# Reading an antibody interface on an Actinoplanes FHA domain protein

Target, an FHA domain-containing protein from Actinoplanes: MNDQFRSPGGAPTTRPNPGATLRPIGTGESFELVVNEPLKLGRGSDNPKISRMLSPFTDVGREHALVILDNSGCVVVTDLDAANGTWVGGERMTSRSSRTVRLPAKLRLGKECFLTLVENPVGPVTDAS

Starting antibody Fv: VH: EVQLQESGPSLVKPSQTLSLTCSVTGDSIRYDGWSWIRKFPGNKLEYMGYIDYLGRAFYHPSLKSRISITRDTSKNQYYLQLNSVTTEDTATYYCARFGGAYWGQGTSVTVSS VL: DIVLTQSPATLSVTPGDSVSLSCRASQSIRERLHWYQQKSHESPRLLIKYTDSSESGIPSRFSGSGSGTDFTLSINSVETEDFGMYFCQQSRYFPRTFGGGTKLEIK

Heavy- and light-chain residues carry the prefixes H: and L:, and target residues have none. Numbering is sequential along each chain, not by an antibody scheme. Nothing was measured in a lab: all structures and outcomes were computed.

The site included an acidic loop running from Glu32 to Pro38, the nearby Asp46, Asn47 and Pro48, and a largely nonpolar patch around Leu66, Ile68 and Thr78. At the start, CDR-H2 lay on that patch, while light-chain arginines paired with Glu32 and Glu37.

## Variant 1

With H:p.Phe58Trp and L:p.Arg30Thr, predicted binding was weaker. In CDR-H2, H:Trp58 still rested on Asn36, but in CDR-L1, L:Thr30 only grazed Glu32, and the pose shifted. Losing arginine's salt bridge to Glu32 plausibly contributed.

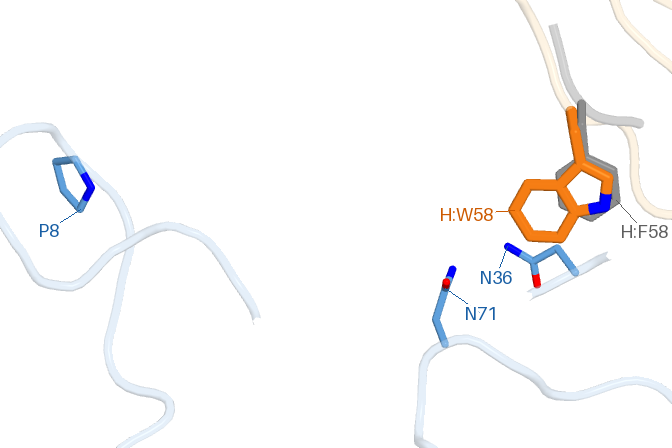
H:p.Phe58Trp near Asn36, with the old side chain gray, the new one orange and target residues blue. The close-ups each come from a single predicted structure, whose polar contacts are dashed; only those that persist from model to model count as bonds in the text.

## Variant 2

Together, H:p.Asp52Trp and L:p.Arg96Thr were expected to reduce affinity sharply. No reliable pose emerged. Tryptophan may have crowded the space by Pro38 and Ile68, while threonine could not replace the CDR-L3 salt bridge to Glu37.

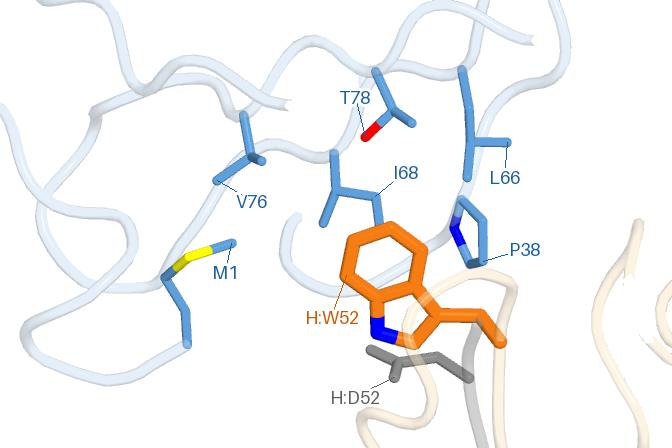
H:p.Asp52Trp with Pro38, Leu66 and Ile68.

## Variant 3

The CDR-H3 swap H:p.Gly99Ser was computed to be favorable. Glycine had made no consistent contact, whereas serine met Asp46 in a shifted pose, suggesting that a small polar side chain suited this spot. This became the best design so far.

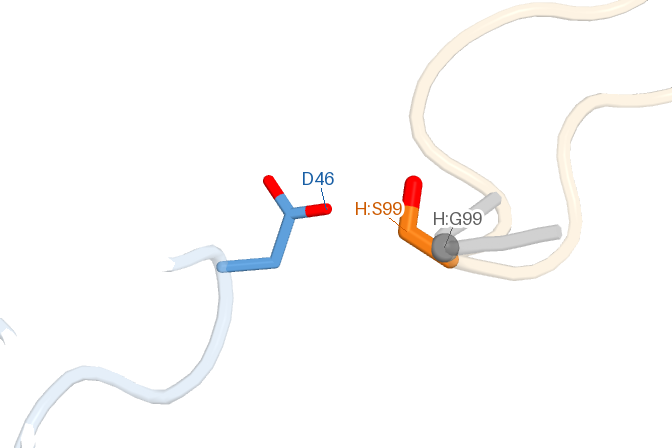
H:p.Gly99Ser beside Asp46.

## Variant 4

Predicted binding was much weaker with H:p.Asp52Ala and H:p.Phe58Tyr. H:Tyr58 kept the Asn36 contact, but H:Ala52 scarcely reached Ile68, on which aspartate had rested. As the pose moved, H:Tyr53 left Pro38 and Ile68. New contacts elsewhere apparently did not make up for this looser CDR-H2 packing.

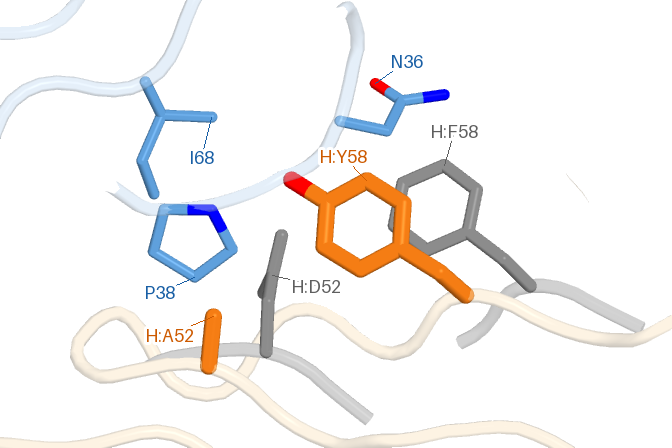
H:p.Phe58Tyr and H:p.Asp52Ala with Asn36, Pro38 and Ile68.

## Variant 5

Combining H:p.Tyr31Glu with L:p.Tyr50Ala was computed to be strongly unfavorable. In CDR-H1, glutamate traded packing on Leu66, Leu80 and Arg96 for a salt bridge to Arg96, and sat near the like-charged Glu63. In CDR-L2, alanine lost Asn47 and Pro48. Removing two broad aromatic surfaces probably outweighed the new ion pair.

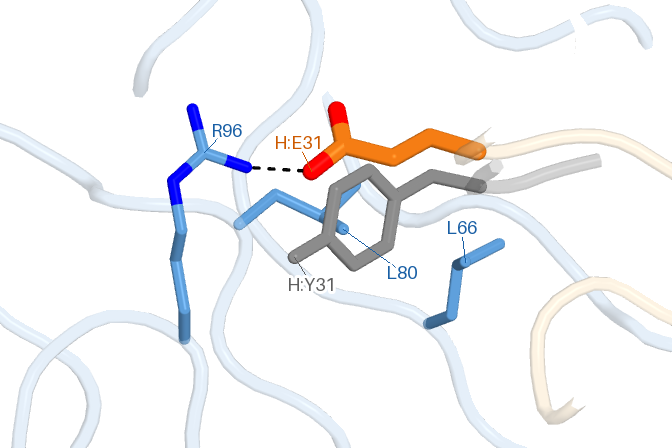
H:p.Tyr31Glu with Leu66, Leu80 and Arg96.

## Variant 6

A large drop in affinity was expected from H:p.Ser99Arg with L:p.Tyr93Asn. H:Arg99 added a salt bridge to Asp46, L:Asn93 gave up only a faint touch on Asn17, and H:Arg56 lost its hydrogen bond to Asn36. These contacts did not readily explain so large a drop.

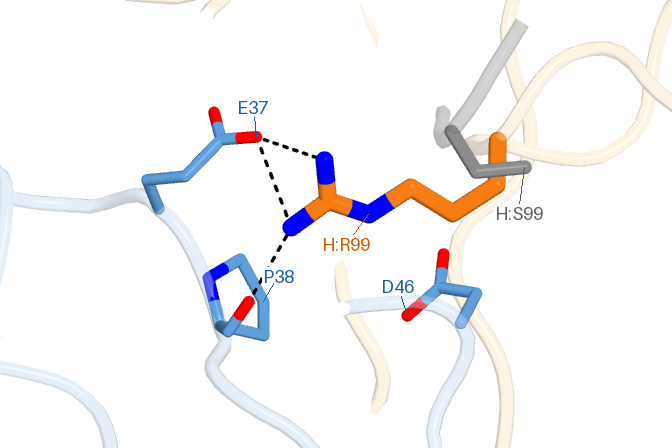
H:p.Ser99Arg with Glu37, Pro38 and Asp46.

## Variant 7

The swaps H:p.Arg56Ile and L:p.Gln27Val weakened predicted binding. Isoleucine could not keep arginine's hydrogen bond to Asn36, and H:Ser99 left Asp46 as the pose shifted. Neither residue at L:27 held a target contact, making the CDR-H2 swap the likelier cause.

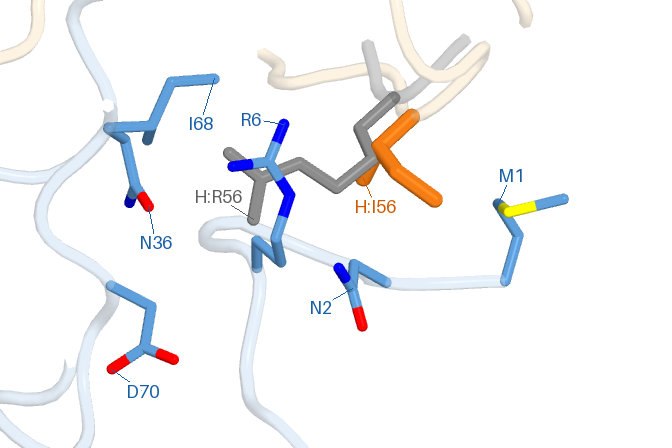
H:p.Arg56Ile with Asn36, Ile68 and Asp70.

## Variant 8

The CDR-H2 swaps H:p.Asp52Thr, H:p.Tyr53Trp and H:p.Phe58Ile were together expected to enhance affinity. H:Thr52 stayed on Ile68 and H:Ile58 on Asn36. H:Trp53 kept tyrosine's contacts while adding Val67 and a hydrogen bond to Thr78. Removing a charge and spreading a larger ring over the nonpolar patch may both have helped. This became the best design so far.

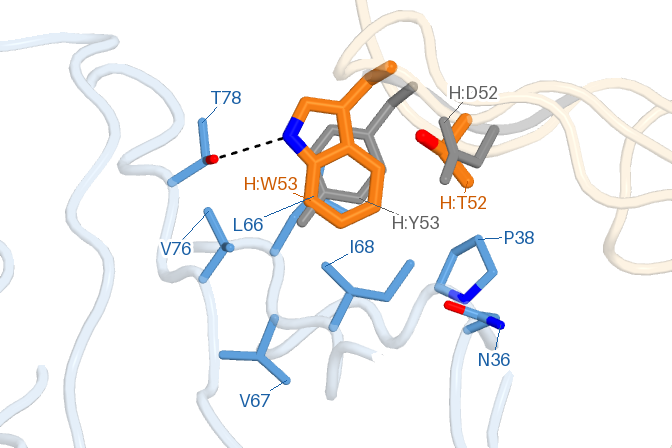
H:p.Tyr53Trp and H:p.Asp52Thr with Pro38, Leu66, Val67, Ile68 and Thr78.

## Variant 9

With H:p.Tyr59Phe, L:p.Tyr50Arg and L:p.Ser53Arg, predicted binding was far weaker. The complex could not be modelled with confidence. H:Tyr59 had only brushed Ser7, but L:Tyr50 had hydrogen-bonded to Asn47 and, like L:Ser53, lain against Pro48. Two arginines may have fitted poorly there, close to the positive Lys49 and Arg52.

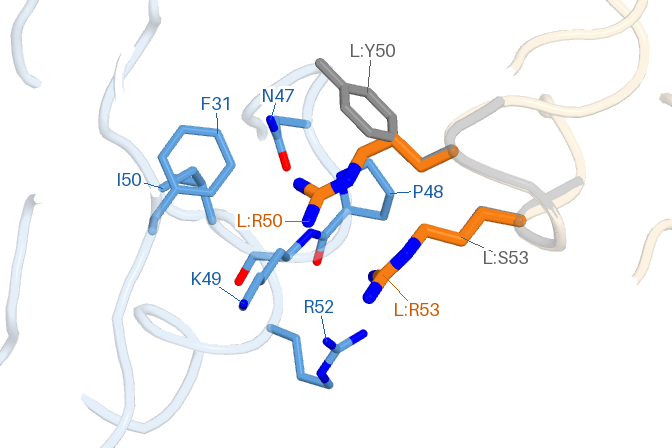
L:p.Tyr50Arg and L:p.Ser53Arg laid onto the earlier design's pose, with Asn47, Pro48, Lys49 and Arg52.

## Variant 10

The CDR-H1 swap H:p.Asp32Glu left predicted binding about the same. Aspartate had sat near the like-charged Asp46. In a shifted pose, glutamate paired with Lys40 but approached Glu63, so attraction and repulsion may have balanced. The swap was not kept.

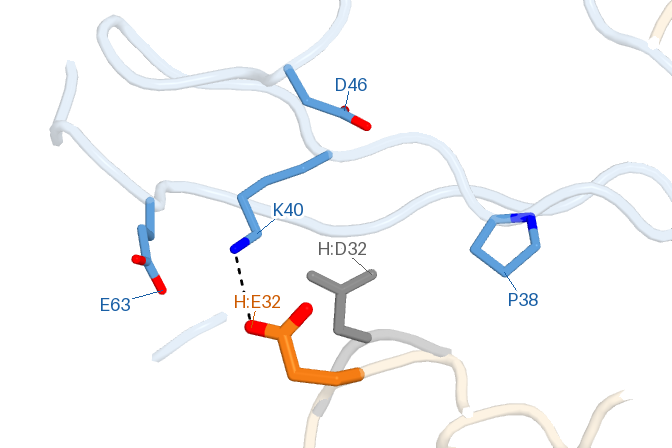
H:p.Asp32Glu with Lys40, Asp46 and Glu63.

## Variant 11

Predicted binding was stronger with H:p.Gly33Ala and H:p.Trp53His. Alanine's methyl group rested on Pro38, which glycine had only grazed, and H:Thr52 joined it as the pose shifted. Histidine gave up Val67 and the hydrogen bond to Thr78 but still covered Pro38, Leu66, Ile68 and Thr78. A closer fit around Pro38 perhaps outweighed these losses and others at H:Tyr31 and L:Arg32. This became the best design so far.

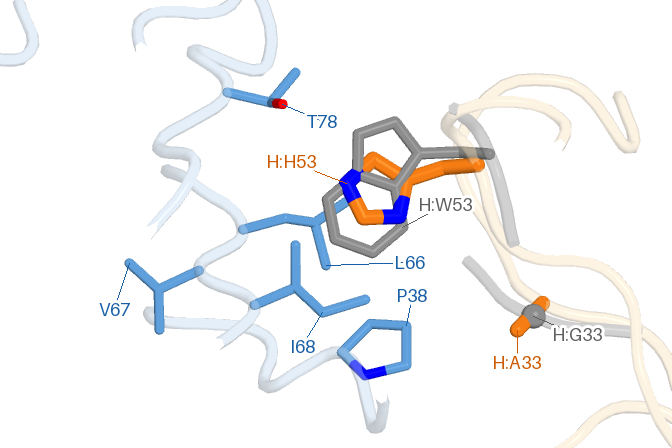
H:p.Trp53His and H:p.Gly33Ala with Pro38, Leu66, Ile68 and Thr78.

## Variant 12

L:p.Ser53Thr was computed to be roughly neutral. Both small hydroxyl side chains lay against Pro48, and the extra methyl group seemed to add little. Serine stayed.

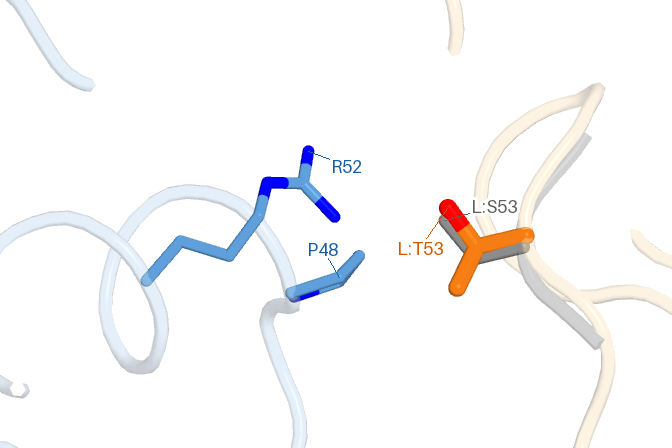
L:p.Ser53Thr with Pro48 and Arg52.

## Variant 13

Little change in affinity was expected from the CDR-H2 swap H:p.Tyr50His. Histidine lost the packing on Asn36 but kept the hydrogen bond to its backbone, which may have been the more useful contact. Tyrosine was retained.

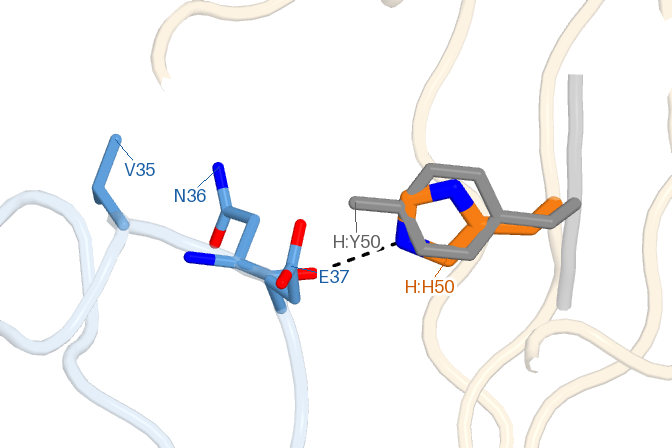
H:p.Tyr50His with Val35, Asn36 and Glu37.

## Variant 14

With H:p.Ser99Asp, predicted binding was essentially unchanged. Aspartate still rested on Asp46 despite their like charges, suggesting that compact size mattered more here than charge. The swap was not adopted.

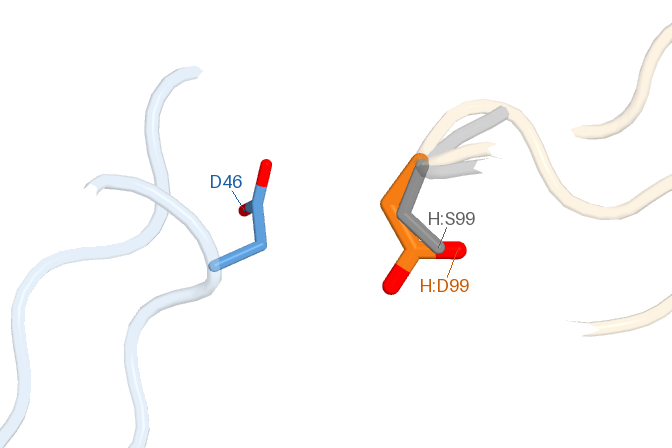
H:p.Ser99Asp beside Asp46.

## Variant 15

The pairing of H:p.Phe98Pro and L:p.Tyr50Trp was computed to be unfavorable. L:Trp50 preserved the contacts with Asn47 and Pro48. In CDR-H3, however, proline lost phenylalanine's hold on Glu37 and Pro38, and H:Thr52 and H:His53 also left Pro38. Uncovering Pro38 was the likelier cost.

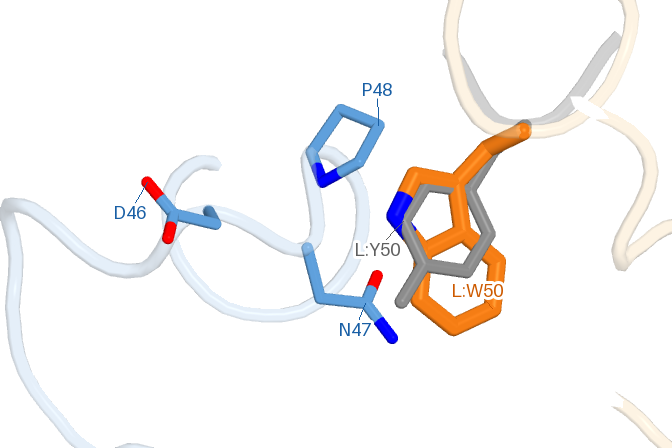
L:p.Tyr50Trp with Asp46, Asn47 and Pro48.

## Variant 16

H:p.His53Trp with H:p.Ser99Arg was expected to reduce affinity greatly. Tryptophan regained Val67 and the hydrogen bond to Thr78, but H:Ala33 and H:Thr52 lost Pro38, and H:Thr52 lost Ile68 too. H:Arg99 touched Asp46 without a salt bridge. Tryptophan had been accommodated in variant 8, whereas both variants with H:Arg99 fared poorly, casting suspicion on the arginine without isolating it.

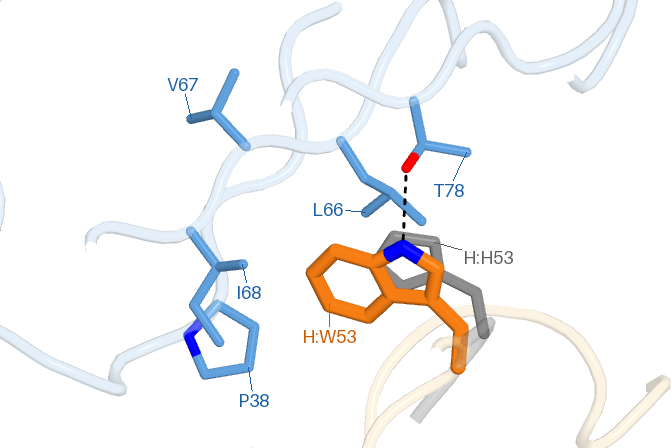
H:p.His53Trp with Pro38, Leu66, Val67, Ile68 and Thr78.

## The final design

Variant 11 was the best overall, with a confidently modelled interface and much stronger predicted binding than the start. It carried H:p.Gly33Ala, H:p.Asp52Thr, H:p.Tyr53His, H:p.Phe58Ile and H:p.Gly99Ser, with the light chain unchanged.

Final sequence: VH: EVQLQESGPSLVKPSQTLSLTCSVTGDSIRYDAWSWIRKFPGNKLEYMGYITHLGRAIYHPSLKSRISITRDTSKNQYYLQLNSVTTEDTATYYCARFSGAYWGQGTSVTVSS VL: DIVLTQSPATLSVTPGDSVSLSCRASQSIRERLHWYQQKSHESPRLLIKYTDSSESGIPSRFSGSGSGTDFTLSINSVETEDFGMYFCQQSRYFPRTFGGGTKLEIK

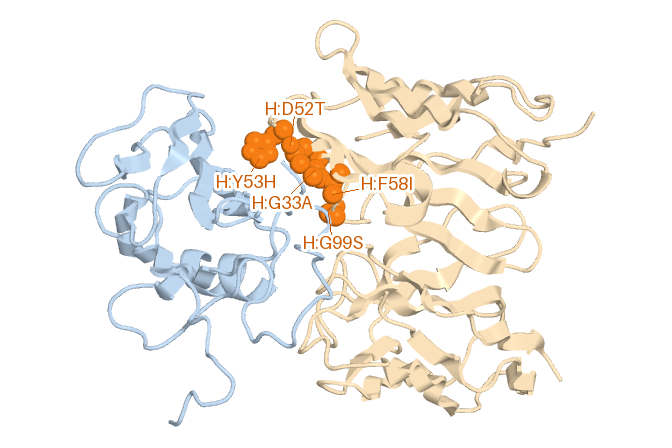
The whole final complex, with the target pale blue, the binder pale orange and side chains that differ from the start as orange spheres.

## What this target wants from a binder

The predictions favored close packing around Pro38 and the neighboring nonpolar patch: alanine at H:33, threonine at H:52, and aromatic rings at H:53 and H:98. Beside Asn36, they favored a design with isoleucine at H:58 and accepted tyrosine or histidine as the hydrogen-bonding partner at H:50. Against Asp46, serine at H:99 gave the only gain traced to a single swap, and aspartate did about as well.

Around this core, the favored design kept H:Tyr31 on Leu80 and Arg96, an acid at H:32 for Lys40, and L:Tyr50 plus a small hydroxyl side chain at L:53 on Pro48. L:Arg30 and L:Arg92 paired with Glu32, L:Arg32 bonded to its backbone, and L:Arg96 paired with Glu37.

The predictions went against variants that removed aromatic contacts or existing light-chain salt bridges, put tryptophan or alanine at H:52, or introduced arginine at H:99 or opposite Pro48. Those swaps all came in combinations, so each warning remains an inference.